The surface covered by this antibody Fv is a patch of loops and adjoining strands on the transport-associated OB type 2 domain-containing protein of an unclassified Mycobacterium. Every structure and effect described here comes from a computational prediction of the interface, and none has been measured.

Target sequence: MVRPEAVTVTADPAGTAAVTSVSFLGAVSRVHIALPDGASVSAQMASSAARAFAPGDPVTVGIEPGGVLVTRP

Starting design: VH: EVQLQQSGPDLVKPGASVKISCKTSGYTFTYYAIHWVKQSHGKSLEWIGGIITRSGKTSYNQKFKDKATMTVDKSSSTGYMELRSLTSEDSAVYYCTRKPTALDGIIKLDYWGQGTLVTVSS VL: DIQMTQTTSSLSASLGDRVTITCSASQGIDNYLNWYQQKPDGTVKLLIYYASRLQSGVPSRFSGSGSGTDYSLTISNLEPEDIATYYCQQYYNSPATFGGGTKLEIK

Predicted structure:
Amino acid sequence: MVRPEAVTVTADPAGTAAVTSVSFLGAVSRVHIALPDGASVSAQMASSAARAFAPGDPVTVGIEPGGVLVTRP
Amino acid sequence: EVQLQQSGPDLVKPGASVKISCKTSGYTFTYYAIHWVKQSHGKSLEWIGGIITRSGKTSYNQKFKDKATMTVDKSSSTGYMELRSLTSEDSAVYYCTRKPTALDGIIKLDYWGQGTLVTVSS
Amino acid sequence: DIQMTQTTSSLSASLGDRVTITCSASQGIDNYLNWYQQKPDGTVKLLIYYASRLQSGVPSRFSGSGSGTDYSLTISNLEPEDIATYYCQQYYNSPATFGGGTKLEIK
Repeated sequence: MVRPEAVTVTADPAGTAAVTSVSFLGAVSRVHIALPDGASVSAQMASSAARAFAPGDPVTVGIEPGGVLVTRP
Repeated sequence: EVQLQQSGPDLVKPGASVKISCKTSGYTFTYYAIHWVKQSHGKSLEWIGGIITRSGKTSYNQKFKDKATMTVDKSSSTGYMELRSLTSEDSAVYYCTRKPTALDGIIKLDYWGQGTLVTVSS
Repeated sequence: DIQMTQTTSSLSASLGDRVTITCSASQGIDNYLNWYQQKPDGTVKLLIYYASRLQSGVPSRFSGSGSGTDYSLTISNLEPEDIATYYCQQYYNSPATFGGGTKLEIK
């Protein structure tokens, strides 16, 4: 399982994914992304960074190396 | 009725630069990225790079990052590609093409310009 | 870079034939593959995207198939307007790369 804050999003004219929407949550925002196979993913970032994205933008999605959540029961 | 109209052919000397224009019409310019493709003398096509017309963000094939510079002018709905330090290896037909930014998320180059022949003479 | 190979550079067929053009990738590309038609005058047109999806306005006699590393474009009922060179193109990894093309001639 990958936390939204561990998902990286880069605007990329060659990207295979696309932004579907941006949800403002206050100091942070969530960028919602459609993948080519129809799945979706969300990336959480500072709202100032989220201004770089708009619905329809092509993007590349990744996972930050230190972004794996270690969970306990 | 989507059209990408490219500038005419260019004959240039080695070491010079050329700037190719790609004037678009029939659609909303900022909804589609523009990509550029090279075709050398009856050969395969090579992807040069693309530019998001809304933001100006670019991505280049590493092979071309020191050769090509892509820009856009939103007010005239026109994309540009400048090729610098020309050599005979740069003689080719160059195409602009558009990529939908719609939610299908799939890279497809759905409309192409007519191509611009660049000939570098020695 | 992912290399795309179209081993057949030129192909002759008769009107009405069923023609299959193949394309192989140097690694799996997960159906991130398009087919383009380039007419003799240089005009380029998208035919098939995502390996098998037909682009709007393209005749249904064109179809795409394949998976993994091996992909095909099929033209059923060949027509005179199909004289062209056909290119596959992967977009699984940057840079996007194209096959060498298959020139189709009508005999």

Binder residues are marked HC for heavy chain or LC for light chain, and numbering is sequential along each chain. At the start, HC His35, Trp47, Ile52, Lys57 and Ser59 surround the target segment from Ala11 to Ala14, while HC Arg54 reaches target Asp57. The third heavy-chain binding loop, CDR-H3, meets target Ala14 to Thr16, Thr20, Gly56 and Pro58, and LC Tyr32 and Tyr91 rest against target Thr16. Each design is made from, and compared with, the best so far, called the parent.

Under HC R54S, the interface is predicted to become weaker. In the parent, this CDR-H2 arginine forms a salt bridge with target Asp57, hydrogen-bonds to the backbone of Ala52 and lies against Ala54. Serine has neither the charge nor the reach to do the same, which probably explains the loss, although the mutant cannot be placed reliably on the target. Arginine is retained.

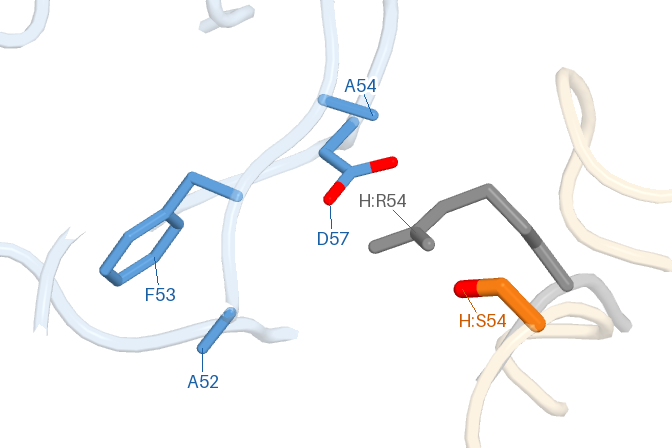
HC R54S is shown with the old side chain in gray, the new one in orange and target Ala52, Phe53, Ala54 and Asp57 in blue. Here and below, any dashes link polar atoms that lie close in one sampled model; the discussion ignores those that don't recur across predictions.

In terms of predicted binding, HC G50F is a step backward from the parent. HC Gly50, in CDR-H2, only grazes target Pro13. The mutant's binding position is uncertain, but a plausible reading is that the target loop comes too close to leave room for a phenyl ring.

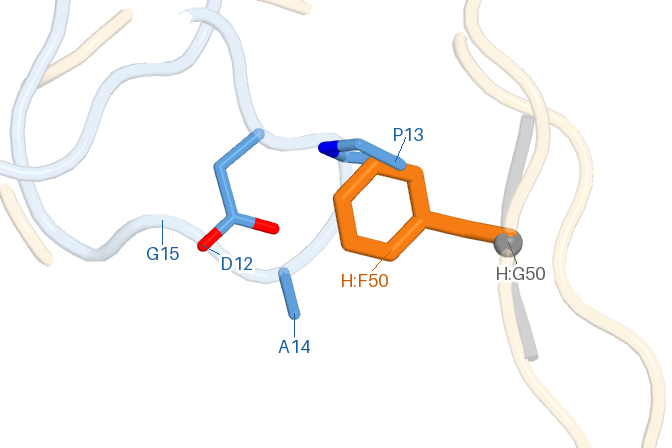
HC G50F is laid onto the parent's pose beside target Asp12, Pro13, Ala14 and Gly15.

HC G50Y is expected to make the antibody bind worse. Tyrosine adds a hydroxyl that could in principle bond to the target backbone near Pro13, yet again no dependable complex emerges. The bulk common to both rings is the likelier problem, and glycine stays.

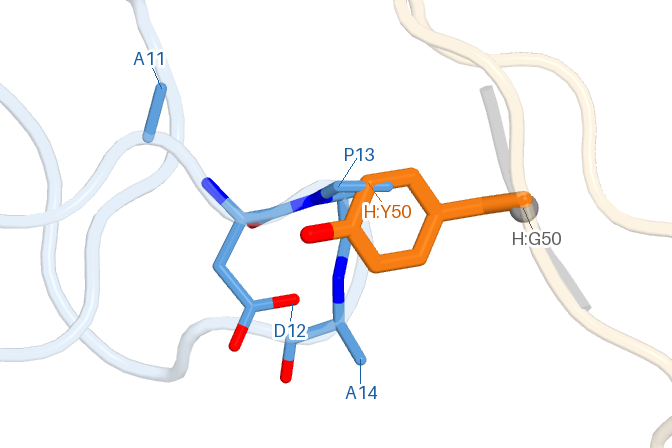
HC G50Y is laid onto the parent's pose beside target Ala11, Asp12, Pro13 and Ala14.

Modelling of HC G105Q places it level with the parent. The CDR-H3 glycine brushes target Thr16, Ala17, Ala18 and Pro36, whereas glutamine finds no lasting partner. Elsewhere, HC Lys99 gains a hydrogen bond to the backbone of target Gly15. These changes may offset one another, and the mutation is not carried forward.

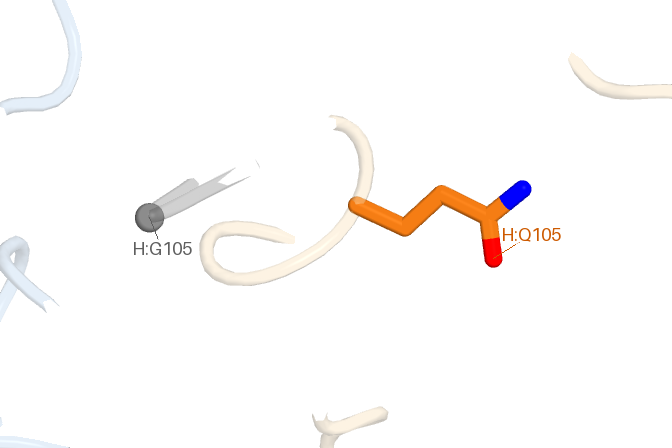
HC G105Q is shown with the parent laid onto the new pose and no target residue near enough to draw.

Under HC I52F, computed binding is worse. The CDR-H2 isoleucine sits against target Ala11, Asp12, Pro13 and Pro58, bridging two stretches of the target chain. The phenylalanine complex is too uncertain to supply contacts, but a broad, flat ring may fit poorly where a compact branched side chain sat.

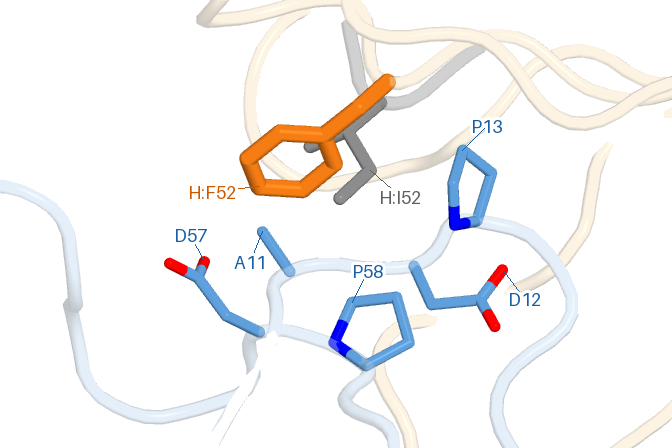
HC I52F is shown among target Ala11, Asp12, Pro13, Asp57 and Pro58.

The prediction for HC H35S suggests poorer binding. HC His35, in CDR-H1, both touches target Pro13 and hydrogen-bonds to its backbone. Serine can also donate a hydrogen bond but is probably too short to make this one, an inference that cannot be checked because the mutant's placement is unreliable. The starting design remains the parent.

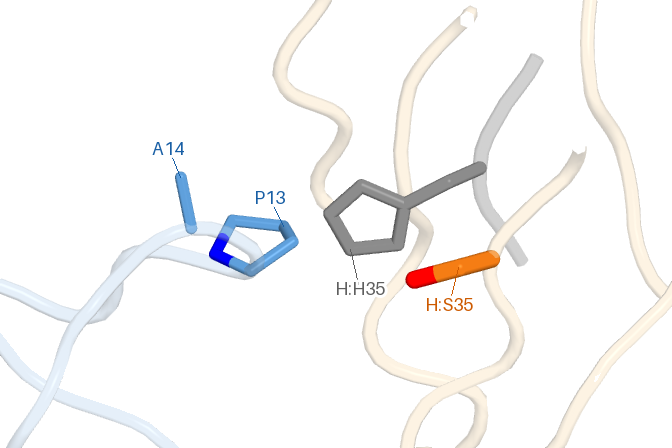
HC H35S is shown next to target Pro13 and Ala14.

Under HC D104P, the modelled interface becomes stronger. The CDR-H3 aspartate makes only glancing contact with target Pro36, while proline settles against target Ala18 and Ala34. Its neighbour HC Gly105 gains a backbone-to-backbone hydrogen bond with target Thr16, although HC Leu103 loses contact with target Thr20 and HC Ile107 with target Gly15. A small nonpolar ring suits two alanine methyl groups better than a carboxylate would, and proline's restricted backbone may also hold the loop in position for the new bond. This design becomes the parent.

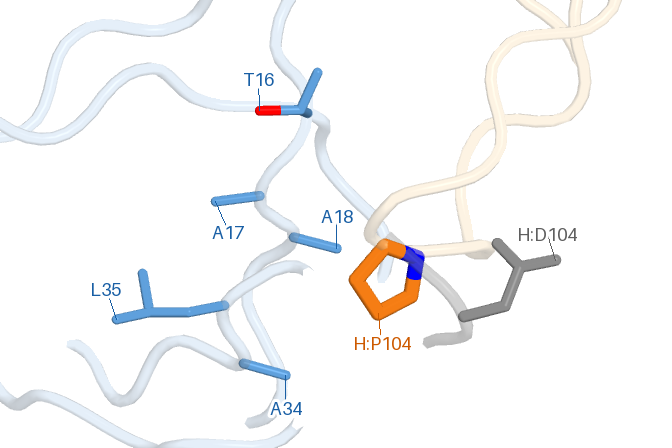
HC D104P is shown with target Thr16, Ala17, Ala18, Ala34 and Leu35.

For predicted binding, HC I107F is an improvement over the parent. Isoleucine at this CDR-H3 position touches target Ala14 and Thr16, and phenylalanine touches only Ala14, so the contacts alone do not explain the gain. The ring may cover the alanine more fully or brace the binder's own loop. The mutation is carried forward with HC D104P.

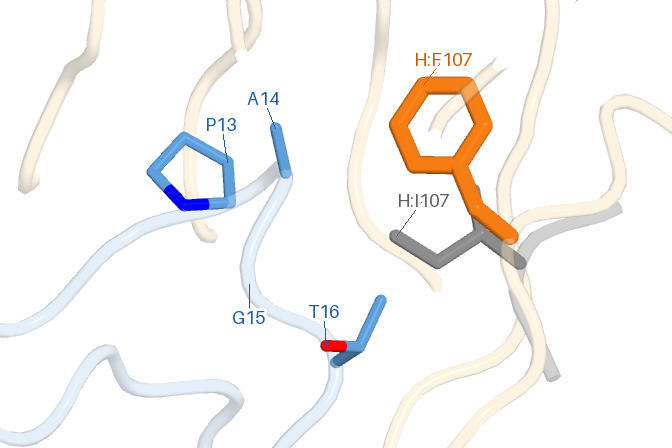
HC I107F is shown alongside target Pro13, Ala14, Gly15 and Thr16.

HC T101Y is predicted to make the antibody bind far worse. In the current parent, this CDR-H3 threonine rests on target Pro58. Tyrosine keeps that contact, but HC Arg54 loses its hydrogen bond to the backbone of target Ala52, suggesting that the larger side chain disturbs the fit beyond its own position.

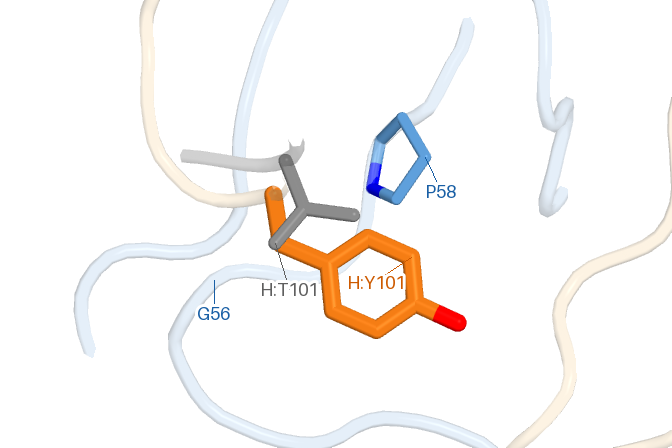
HC T101Y is shown near target Gly56 and Pro58.

The calculation for HC T101F places it below the parent. Phenylalanine also keeps the contact with target Pro58, and no other change in contacts accounts for the decline. The penalty is smaller than for tyrosine, but together the results suggest that this position suits a small side chain better than an aromatic one. Threonine is kept.

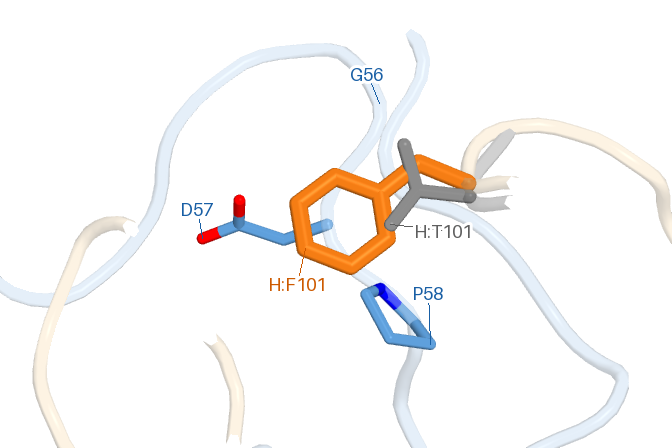
HC T101F is shown near target Gly56, Asp57 and Pro58.

Under HC G50M, binding is expected to be far worse. Methionine is flexible where the aromatic rings are rigid, yet putting it in place of the glycine beside target Pro13 likewise yields no trustworthy arrangement of the complex. Side-chain volume therefore seems to be the shared difficulty at this position.

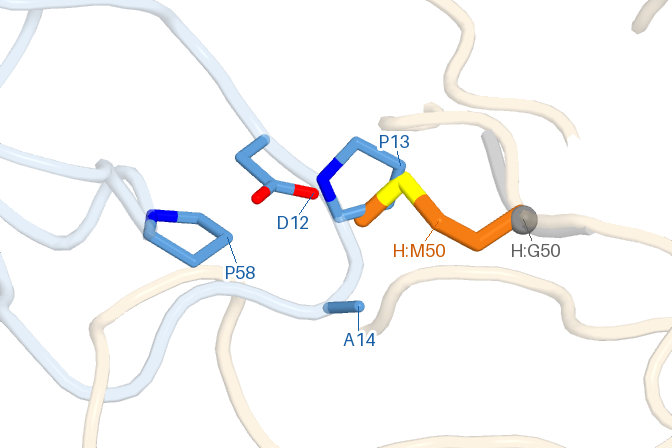
HC G50M is laid onto the parent's pose with target Asp12, Pro13, Ala14 and Pro58.

In terms of computed binding, HC I52Q is a large step backward. Whether glutamine preserves any of the isoleucine's contacts with target Ala11, Asp12, Pro13 and Pro58 is unclear, since the complex is poorly defined. A polar amide between the target's proline rings would probably give up water without finding good hydrogen-bond partners in return.

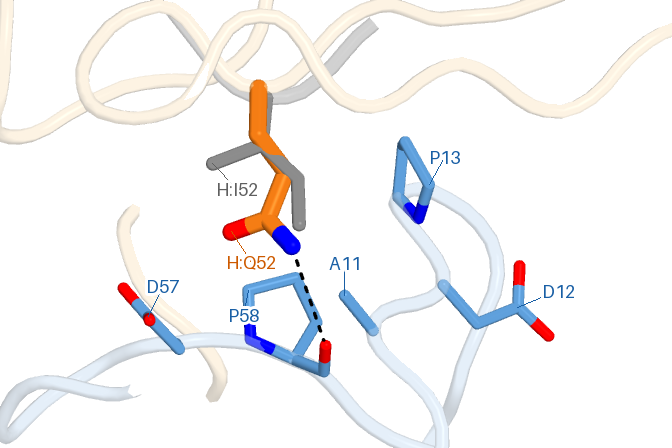
HC I52Q is shown among target Ala11, Asp12, Pro13, Asp57 and Pro58.

HC P104A makes the antibody bind worse in the prediction. Alanine still touches target Ala34 but no longer reaches Ala18, and it frees the backbone that proline constrained. Either effect could contribute, so being small and nonpolar does not appear to be enough here.

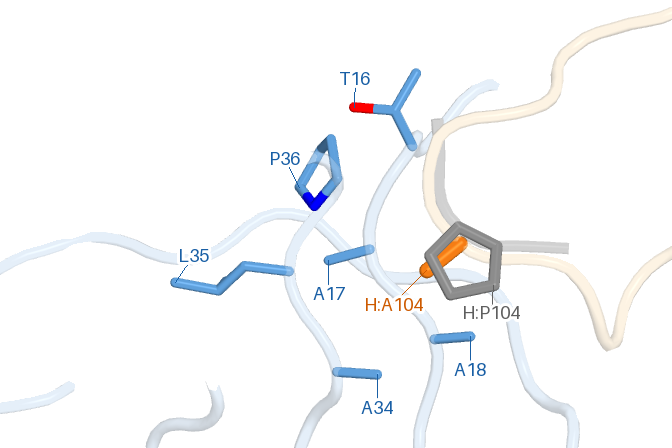
HC P104A is shown with target Thr16 to Ala18 and Ala34 to Pro36.

Modelling of HC P104Y puts it far below the parent. Like proline, tyrosine contacts both target Ala18 and Ala34, and HC Lys99 gains a contact with target Ala14. However, the parent's hydrogen bond from HC Ser59 to target Asp12 disappears, as does the contact of HC Ala102 with target Gly56. The large ring seems to be accommodated at the expense of other parts of the interface.

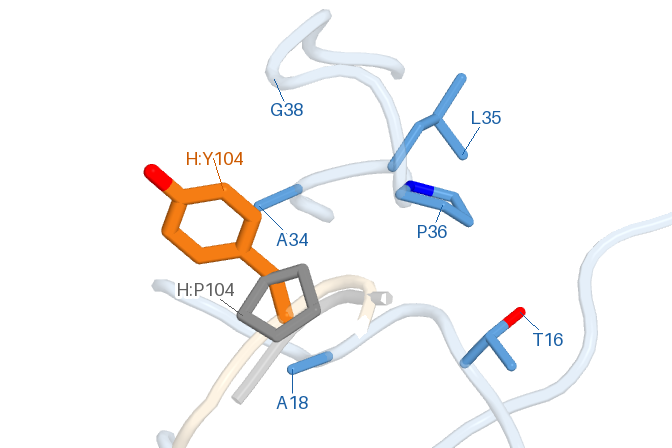
HC P104Y is shown with target Thr16, Ala18, Ala34, Leu35, Pro36 and Gly38.

Under HC P104F, predicted binding is much worse. The mutant has no well-determined position on the target, so the fate of the contacts with target Ala18 and Ala34 is unknown. Proline outperforms aspartate, alanine and both aromatic residues, consistent with a need for modest bulk on a constrained backbone, and it stays.

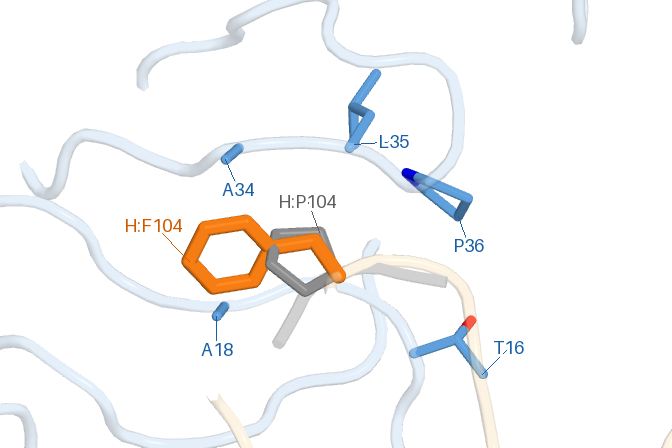
HC P104F is shown with target Thr16, Ala18, Ala34, Leu35 and Pro36.

The prediction for HC A33T suggests better binding. The CDR-H1 alanine scarcely reaches target Pro13, whereas threonine lies against both Pro13 and Pro58. Its short branched side chain appears to fill spare space beside the same prolines that HC Ile52 contacts, with no contact lost elsewhere. The mutation joins HC D104P and I107F in the new parent.

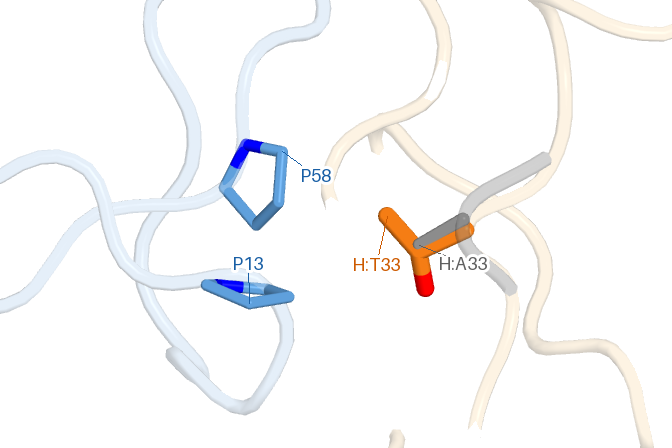
HC A33T is shown with target Pro13 and Pro58.

Under HC G105Q, now made in this parent, the interface is predicted to become weaker. Glutamine touches target Thr16, Ala18 and Pro58 and hydrogen-bonds to the backbone of Gly56. HC Thr33 and Lys99 also gain bonds to the target backbone, at Pro13 and Gly15 respectively, and the lysine meets target Ala14. Against this, the backbone-to-backbone bond from HC Gly105 to target Thr16 is lost, HC Ala102 gives up both its backbone bond and its packing with target Gly56, and HC Ser59 loses its bond to target Asp12. The same mutation was neutral before the loop had these backbone pairings, which suggests that they are worth more than the replacement contacts. Glycine is retained.

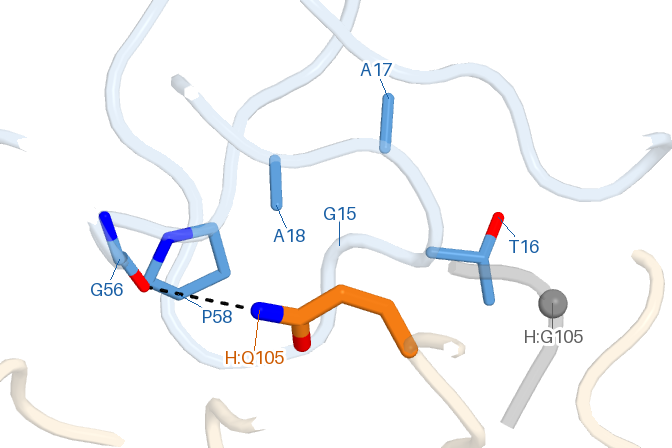
HC G105Q is shown with the parent laid onto the new pose, near target Gly15 to Ala18, Gly56 and Pro58.

For modelled binding, HC I52Y is a large step backward from the parent. Tyrosine keeps target Pro13 and Pro58 and adds contact and a hydrogen bond with Asp57, but leaves Ala11 and Asp12. HC Thr33 gains a bond to the backbone of target Pro13, and HC Lys99 a contact with target Ala14. Meanwhile, HC His35 no longer lies against target Pro13, and HC Arg54 loses its hold on target Ala52 and Ala54. The ring probably displaces these neighbouring interactions, and isoleucine stays.

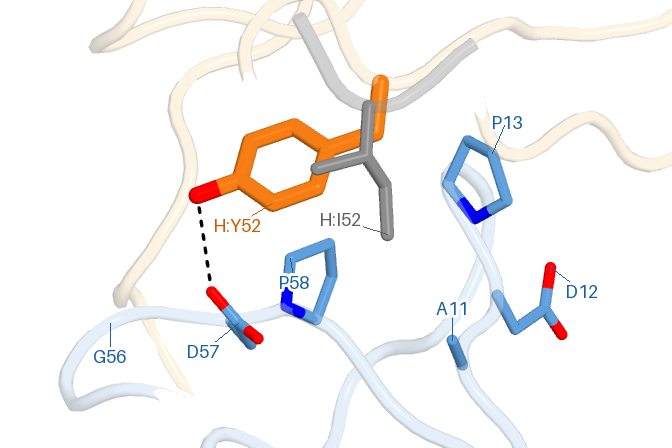
HC I52Y is shown among target Ala11 to Pro13 and Gly56 to Pro58.

The best design overall carries HC A33T, D104P and I107F. It is predicted to bind far better than the starting design, and its interface is modelled with confidence.

Final design: VH: EVQLQQSGPDLVKPGASVKISCKTSGYTFTYYTIHWVKQSHGKSLEWIGGIITRSGKTSYNQKFKDKATMTVDKSSSTGYMELRSLTSEDSAVYYCTRKPTALPGIFKLDYWGQGTLVTVSS VL: DIQMTQTTSSLSASLGDRVTITCSASQGIDNYLNWYQQKPDGTVKLLIYYASRLQSGVPSRFSGSGSGTDYSLTISNLEPEDIATYYCQQYYNSPATFGGGTKLEIK

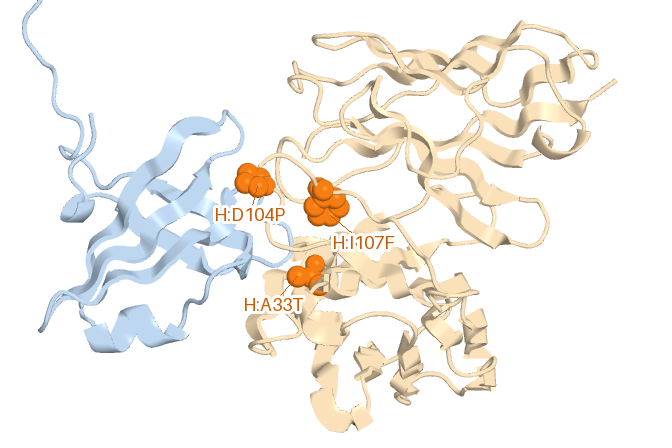
The final complex is shown with the target in pale blue, the binder in pale orange and the side chains of HC A33T, D104P and I107F as orange spheres.

The predictions favor a binder that fits closely around target Pro13 and Pro58 with compact, branched side chains: threonine at HC 33 and 101 and isoleucine at HC 52. They also favor polar residues with enough reach to anchor that fit, namely HC His35 bonding to the backbone of target Pro13 and HC Arg54 engaging target Asp57 and the backbone of Ala52. In CDR-H3, the preferred arrangement has proline at HC 104 against target Ala18 and Ala34, phenylalanine at HC 107 against target Ala14, and the backbones of HC Ala102 and Gly105 paired with those of target Gly56 and Thr16.

The same predictions disfavor large side chains at HC 50, aromatic rings at HC 52, 101 and 104, a polar amide at HC 52, and shortening of either polar anchor to serine. Of the positions where an aromatic ring is introduced, only HC 107 benefits. On this surface of prolines, alanines and accessible backbone, they favor added volume only where it leaves the surrounding hydrogen bonds intact.